The target, a putative DNA-(apurinic or apyrimidinic site) lyase from the sea cucumber Stichopus japonicus: MSCQGNTVGGKFEELKGIIDRVKDKSRIGVCLDTCHAFAAGYDLSTEDGYKKMTDEFDKLVGFHYLKGVHLNDSKGKVGCHLDRHENIGKGFIGLDGFRRLMNDKRFDGIPMILETPPGGDYEKEIKLLYSLVN
The starting binder, a 67-residue minibinder: QNLFKRSKPYLIQLSGVSREDKDRVIRAIREALEEMSDDEDERVIEVELSSGSRLRIDFVNGQLIPN

Predicted structure:
Amino acid sequence: MSCQGNTVGGKFEELKGIIDRVKDKSRIGVCLDTCHAFAAGYDLSTEDGYKKMTDEFDKLVGFHYLKGVHLNDSKGKVGCHLDRHENIGKGFIGLDGFRRLMNDKRFDGIPMILETPPGGDYEKEIKLLYSLVN
Amino acid sequence: QNLFKRSKPYLIQLSGVSREDKDRVIRAIREALEEMSDDEDERVIEVELSSGSRLRIDFVNGQLIPN
């Protein structure tokens, strides 16, 4: 999956280096891709893996720069290094991972684009995601 | 505590939109939402795509609805 407009799922240290070299930081925006983060080794299906990813993102990049999310489950296992999207709840991230994200206030108000495979009912997929909110 | 409009993520599915244009869409949505007053519950968001064509997204009652 190509990284356009600073869409990332890992390598936060490298992105930190890029941000540090930019003069006008008010123009910096970053998008997270959940499938890419999972493929890069952040086990979002677990509480510890989710915390590790978000802690490292916050420390190295900062949620101030977060402008959007590409919201995808994964056909591959954690750390597979292949960015293969799956419909929400049908991949290896699973509903527990997305429940954590949907209930994490740091993502409130962020636009999230589903890039999940065709053949699913996207309205049901979006309703499923909102149903995970406590 | 201040009442705010951003209580949950705003979800949207976009088919037939390039990855480059998805970044434009995210930017347009964010800019529109930052402009909205606390009393607004509807907003039309138009996004000029790389092709020059326009995509319309309605924001209604906390949801994004592509048209």
């Amino acid at each position: 999956m190509s990284c356009q407009g600073n869409t990332v799922g890992g390598k936060f240290e490298e992105l930190k280096g890029i941000i540090d070299r930019v003069k006008d930081k008010s123009r910096i925006g970053v998008c997270l891709d959940t499938c890419h983060a999972f493929a890069a080794g952040y086990d979002l299906s677990t509480e510890d893996g989710y915390k590790k990813m978000t802690d490292e993102f916050d420390k190295l990049v900062g949620f101030h720069y977060l402008k959007g999310v590409h919201l995808n489950d994964s056909k591959g296992k954690v750390g597979c290094h292949l960015d293969r999207h799956e419909n929400i709840g049908k991949g290896f991230i699973g509903l527990d991972g997305f429940r954590r994200l949907m209930n994490d206030k740091r993502f409130d108000g962020i636009p999230m684009i589903l890039e999940t495979p065709p053949g699913g009912d996207y309205e049901k997929e979006i309703k499923l995601l909102y149903s995970l909110v406590n | 505590q201040n009442l705010f409009k951003r209580s949950k993520p705003y979800l949207i599915q976009l088919s037939g939109v390039s990855r480059e244009d998805k970044d434009r869409v995210i930017r347009a949505i964010r800019e529109a939402l930052e402009e909205m007053s606390d009393d607004e519950d509807e907003r039309v968001i138009e996004v000029e795509l790389s092709s020059g064509s326009r995509l319309r997204i309605d924001f209604v009652n906390g949801q994004l609805i592509p048209n």

Enzymes of this kind act on DNA that has lost a base. The chain shown may be only one domain of the protein.

The binder met the target along an exposed strand, I110 to L114. Its own first strand, Y10 to Q13, lay beside that strand, with backbone hydrogen bonds from Y10 to the target's I110 and M112, and from I12 to M112 and L114. Next to it, the target's M102, F107, M112, I126, L129 and Y130 formed a greasy patch that received the binder's P9 and L11. On the other side, the binder's first helix ran past the target's K67, G68, H70, P111, I113 and E115.

These are computer predictions throughout: the structures were modelled, and binding was judged from a model's view of the interface, never measured. Each mutant was compared with the reference, the best design so far, and replaced it only if its computed binding went up.

Trial 1: L11K and K22R

The first mutant carried two substitutions, L to K at position 11 and K to R at position 22. L11 sat among the target's M112, I126, L129 and Y130, while K22, on the helix, paired its charge with E115 and rested on I113. Computed binding went down sharply, and the model could no longer place the binder with confidence, so there were no new contacts to read. K22R kept the positive charge, which makes L11K the likelier culprit: a charged lysine suits a greasy patch poorly.

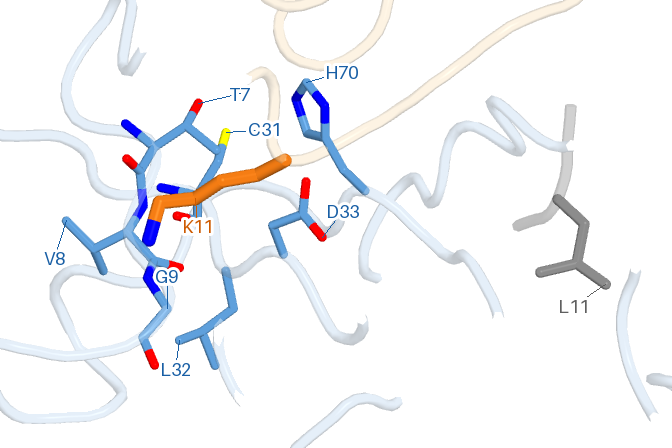
L11K laid onto the reference's pose, near the target's C31, L32, D33 and H70; the old side chain is gray, the new one orange and the target's residues blue. In every panel, a dashed line is a polar contact in that particular model; only those that persist from model to model count as bonds in the text.

Trial 2: Y10L and L11A

Here Y became L at position 10 and L became A at position 11. Y10 lay against the target's G109 and held I110 and M112 through its backbone; L11 filled the greasy patch. Down went computed binding again, by a wide margin, with no trustworthy placement. Alanine is probably too small to fill leucine's space, though the loss of Y10's aromatic ring was not tested separately.

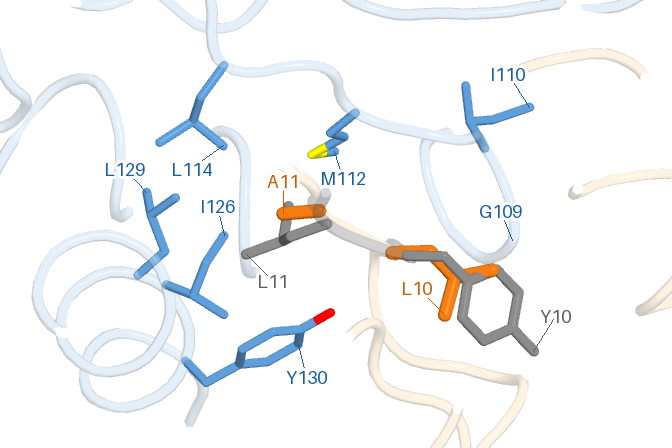
Y10L and L11A beside the target's I110, M112, I126, L129 and Y130.

Trial 3: K8A and Q13K

This mutant combined K to A at position 8 with Q to K at position 13. K8 made a backbone hydrogen bond with the target's G109 and touched V133, while Q13 lay on L114 and Y122 at the far end of the strand. The result was a large drop in computed binding and an unreliable pose. A charged lysine against L114 may have been unwelcome, but the pair cannot be separated.

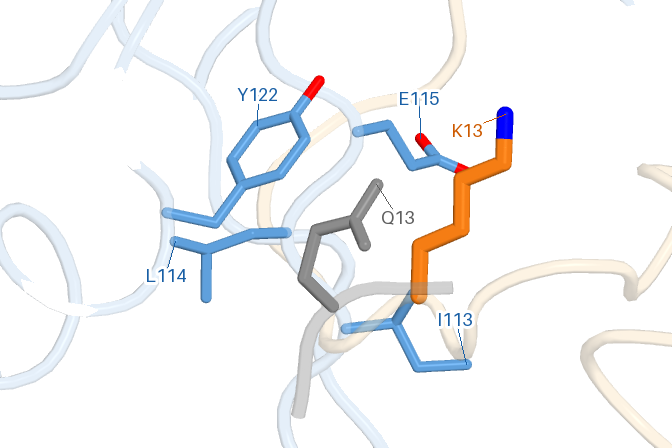
Q13K laid onto the reference's pose, near the target's I113, L114, E115 and Y122.

Trial 4: Y10M and K22T

Next came Y to M at position 10, against G109, and K to T at position 22, beside I113 and E115. Computed binding fell steeply, and the model lost its confident placement. Threonine carries no charge to pair with E115, which may have contributed; methionine, though greasy, is not aromatic. Either change could have done the damage.

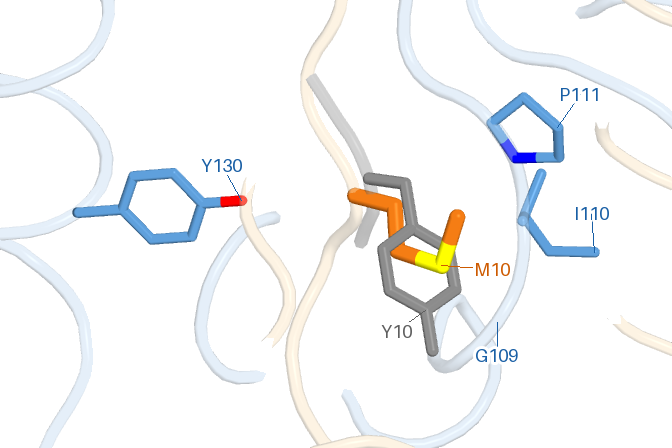
Y10M beside the target's G109, I110, P111 and Y130.

Trial 5: K8R, S51D and F59Y

Three substitutions came together: K to R at position 8, S to D at position 51 and F to Y at position 59. K8 held G109 through its backbone and touched V133; S51 and F59 had no lasting contact with the target. Computed binding went up, and this mutant became the reference. R8 kept the backbone bond and now lay on Y130, L11 also reached L114, and K22 reached H70. Arginine often sits well against an aromatic ring, a possible reason, although the other two substitutions may have helped.

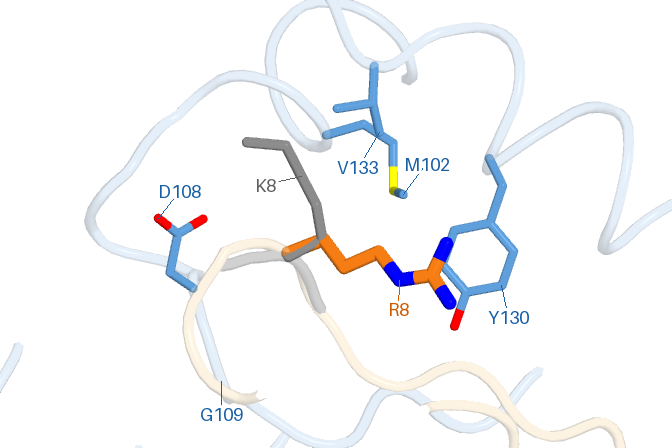
K8R beside the target's M102, G109, Y130 and V133.

Trial 6: Q13A, E46L and Q63L

In this mutant Q became A at position 13, E became L at position 46 and Q became L at position 63. In the reference, Q13's side chain hydrogen-bonded to T116 and to the backbone of L114 and T116, and it packed against L114 and Y122. E46 and Q63 had no steady contact. Computed binding dropped heavily and no dependable pose remained. The contacts do not show which of the three was responsible.

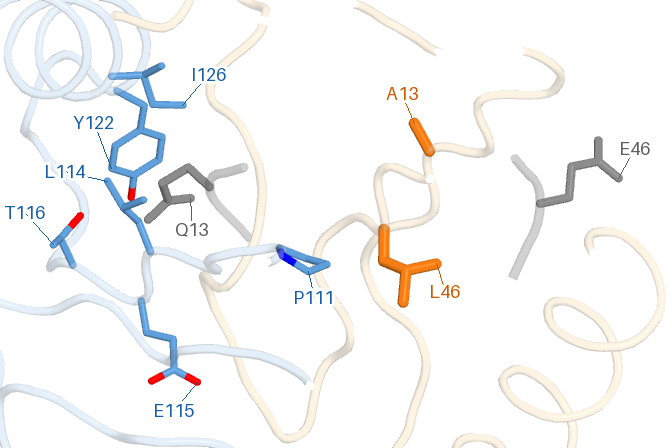
Q13A and E46L laid onto the reference's pose, near the target's L114, T116, Y122 and I126.

Trial 7: S15P and K22Q

S to P at position 15 was paired with K to Q at position 22. S15 only grazed the target's Y122, while K22 lay on H70 and I113 and made a salt bridge with E115. Computed binding stayed level, so the reference was kept. P15 now rested on Y122, and Q22 gained a hydrogen bond to H70 while still touching I113 and E115; L14 lost its backbone bond with L114. The polar glutamine probably made up for part of the lost charge pairing.

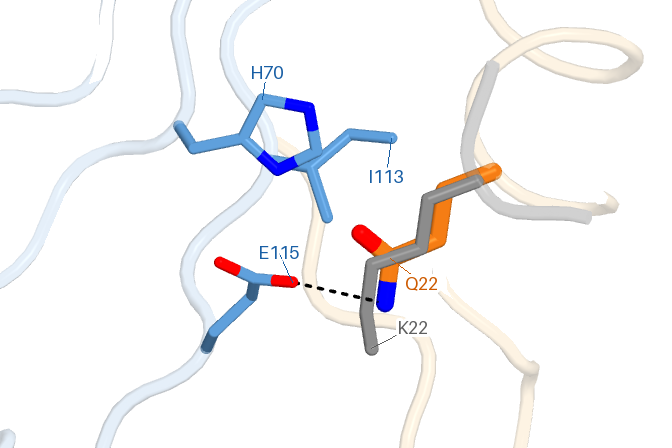
K22Q beside the target's H70, I113 and E115.

Trial 8: I26Q and R30E

Two helix positions changed: I to Q at 26 and R to E at 30. I26 rested on G68 and I113; R30 lay on P111 and K67, with its positive charge near K67's own. Computed binding went down a long way, and the pose became unreliable. Glutamic acid should have suited K67 better, so the likelier problem is polar glutamine facing I113.

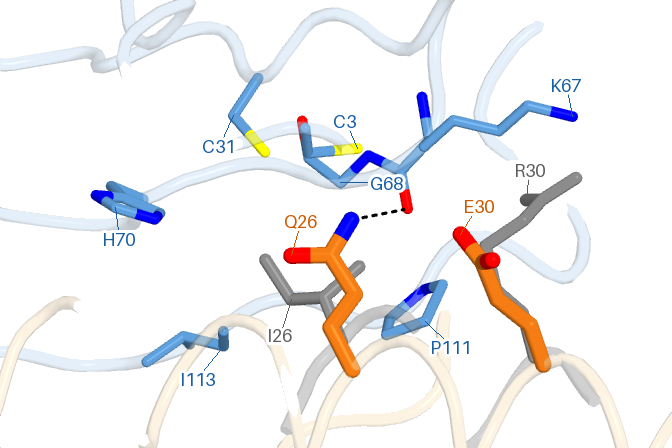
I26Q and R30E beside the target's K67, G68, P111 and I113.

Trial 9: Q13D and Y59F

Q to D at position 13 came with Y to F at position 59. Q13 still had its hydrogen bonds to L114 and T116, and Y59 touched nothing on the target. The mutant kept a readable pose, yet computed binding fell greatly. D13 held on only to Y122, K22 let go of H70, and Q63 picked up Y130. A negative charge near the target's E115 is a plausible cause, since like charges repel.

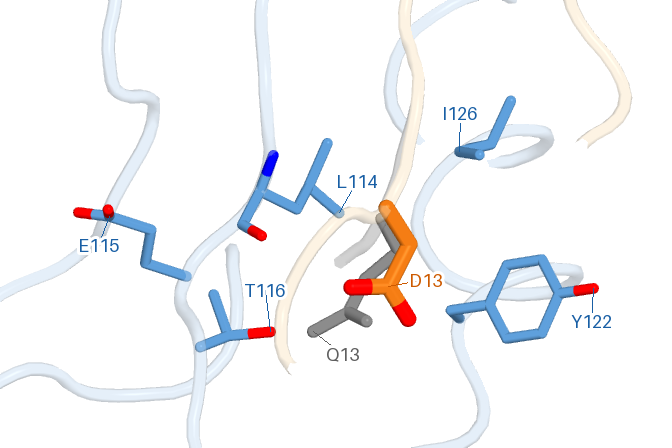
Q13D beside the target's L114, E115, T116 and Y122.

Trial 10: R19F and I29Q

R became F at position 19 and I became Q at position 29, both on the first helix. R19 paired with D33 and hydrogen-bonded to H70; I29 lay on P111. The drop in computed binding was large, and confidence in the pose was gone. Polar glutamine is a weaker match than isoleucine for P111, but the share owed to R19F is unknown.

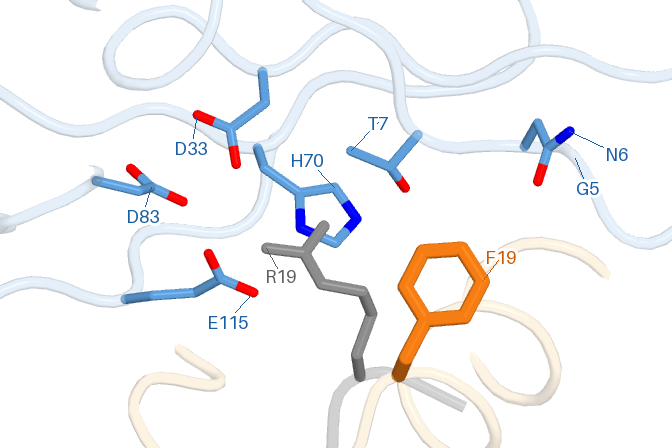
R19F laid onto the reference's pose, near the target's D33, H70, D83 and E115.

Trial 11: S15P and K22M

S to P at position 15 returned, this time with K to M at position 22. The old contacts were those of trial 7: S15 grazing Y122, K22 on H70, I113 and E115. Computed binding went down, though not drastically. P15 again rested on Y122, but M22 kept only I113, and L14 lost its contacts with I113 and L114. Since trial 7 differed only at position 22, methionine did worse there than glutamine, probably because it cannot pair with E115 or hydrogen-bond to H70.

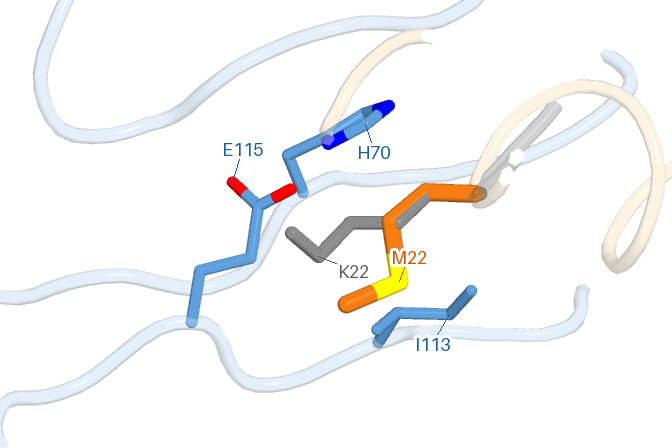
K22M beside the target's H70, I113 and E115.

Trial 12: P9Y and R30E

This mutant had P to Y at position 9 and R to E at position 30. P9 nestled against M102, F107 and M112, and its backbone hydrogen-bonded to Y130; R30 lay on K67 and P111. Computed binding sank far below the reference, without a credible pose. Tyrosine may simply be too large for proline's place, but R30E had also been present in trial 8's fall.

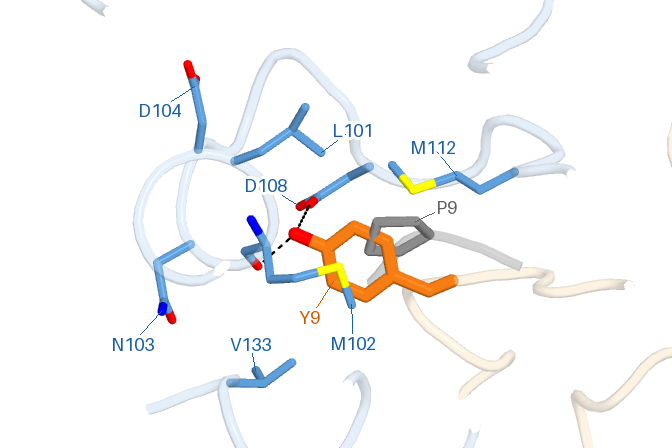
P9Y beside the target's M102, N103, M112 and V133.

Trial 13: D23N, R30W and G62F

D became N at position 23, R became W at 30 and G became F at 62. D23 brushed Q4, G5, T7, C31 and H70, R30 lay on K67 and P111, and G62 just reached Y130. Computed binding collapsed, and the pose with it. Two bulky aromatics arriving at once may have crowded the interface, but no single change can be blamed.

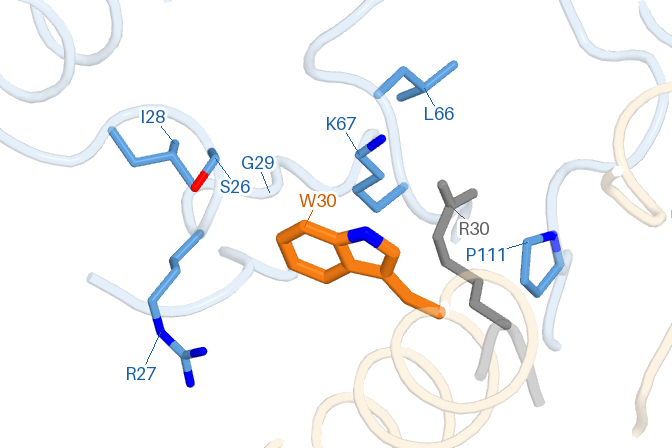
R30W beside the target's I28, L66, K67 and P111.

Trial 14: Q13A and S15P

Q to A at position 13 now met S to P at position 15. Q13 had its hydrogen bonds to L114 and T116 and its packing on L114 and Y122; S15 merely grazed Y122. Computed binding went up, and the mutant became the reference. A13 and P15 both rested on Y122, while L11 lost L114, and L14 lost I113 and its bond with L114. Two nonpolar residues on an aromatic ring may have outweighed the lost hydrogen bonds; P15 made the same contact in trials 7 and 11 without a rise.

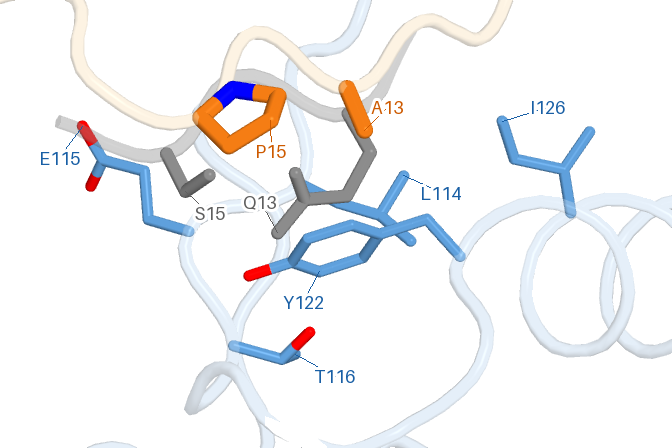
Q13A and S15P beside the target's L114, T116, Y122 and I126.

Trial 15: A13P and R30Q

A to P at position 13 joined R to Q at position 30. A13 lay on Y122, and R30 on K67 and P111. Computed binding went down, even though P13 touched both Y122 and I126, L14 regained I113, and Q30's side chain hydrogen-bonded to K67's backbone. The contacts do not explain the loss; proline's rigidity within a strand is one possibility.

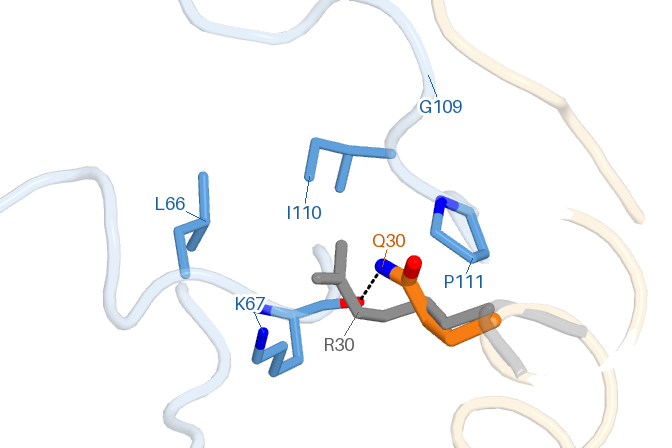
R30Q beside the target's L66, K67, G109 and P111.

Trial 16: Y10R and R30Q

Y to R at position 10 was tried with the same R to Q at position 30. Y10 lay on G109 and paired through its backbone with I110 and M112. Computed binding again declined. R10 kept those contacts and added a side-chain hydrogen bond to G109's backbone, S7 gained a backbone bond with G109, and Q30 bonded to K67's backbone. More hydrogen bonds did not help; losing the aromatic ring may have cost more.

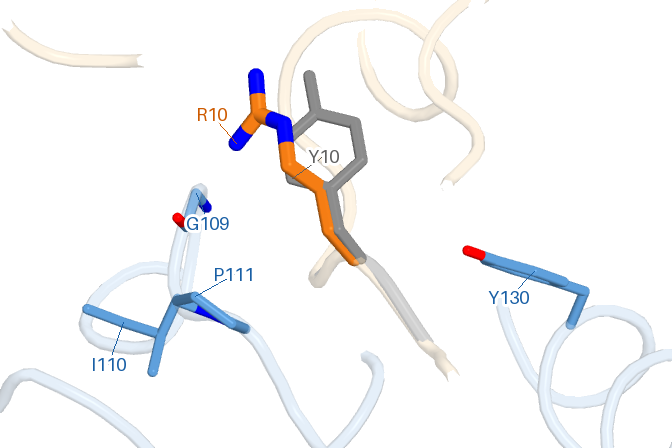
Y10R beside the target's G109, I110, P111 and Y130.

Trial 17: V17Y and S37P

V became Y at position 17 and S became P at position 37, two loop positions without steady target contact. Computed binding went up, making this the reference. Neither new residue touched the target. L14 regained I113, while R19 lost H70 and its salt bridge with E115. These contacts do not account for the gain, which may come from the binder's own fold.

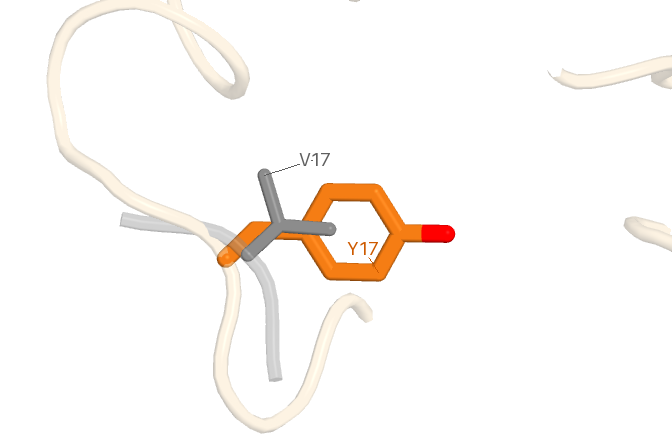
V17Y, with no target residue close enough to be drawn.

Trial 18: L11F and R30Q

L to F at position 11 came with R to Q at position 30. L11 lay among M102, M112, I126, L129 and Y130, with a backbone hydrogen bond to Y130. Computed binding went down severely. F11 touched even more, adding L71 and L114, but the backbone bonds from positions 9 and 11 to Y130 disappeared, and I26 left P111. The larger ring probably disturbed its surroundings.

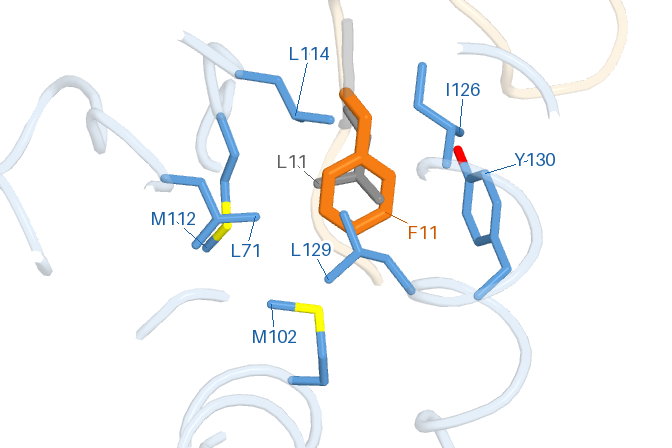
L11F beside the target's L71, M112, I126, L129 and Y130.

The overall best

The mutant from trial 17 remained the best, with computed binding far above the starting design's: QNLFKRSRPYLIALPGYSREDKDRVIRAIREALEEMPDDEDERVIEVELSDGSRLRIDYVNGQLIPN

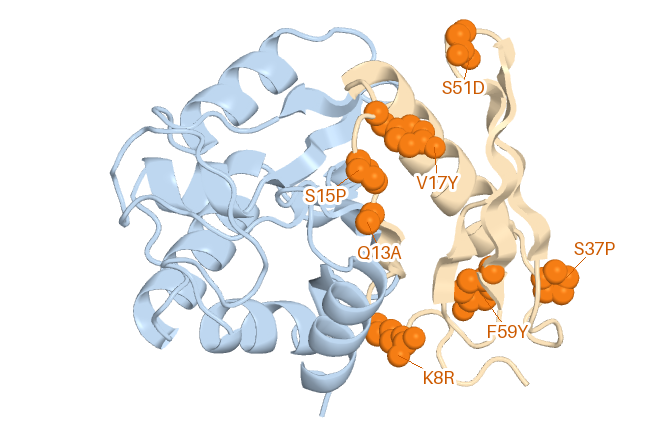
The whole final complex, with the target pale blue, the binder pale orange, and the side chains that differ from the start as orange spheres.

What this target wants from a binder

The predictions favor a strand that pairs with I110 to L114 and a leucine at position 11 to fill the greasy patch. Lysine, alanine and phenylalanine there all came with large losses, so charge, too little bulk and too much bulk are best avoided, though each had a partner substitution. Tyrosine is the safest choice at position 10, since leucine, methionine and arginine all appeared in mutants that fell. Proline at position 9 suits its neighbors, and arginine at position 8 looks favorable beside Y130.

Near Y122, small and nonpolar seems best: alanine at 13 with proline at 15. Lysine, aspartic acid and proline at 13 all accompanied losses. At position 22, facing E115 and H70, lysine is favored, glutamine looked tolerable, and methionine did worse. Isoleucines at 26 and 29 suit I113 and P111, and polar replacements are a risk. Arginine at 30 is best left alone despite K67's like charge, although its replacements were never tested by themselves. Finally, the rise in trial 17 suggests that positions away from the interface deserve attention too.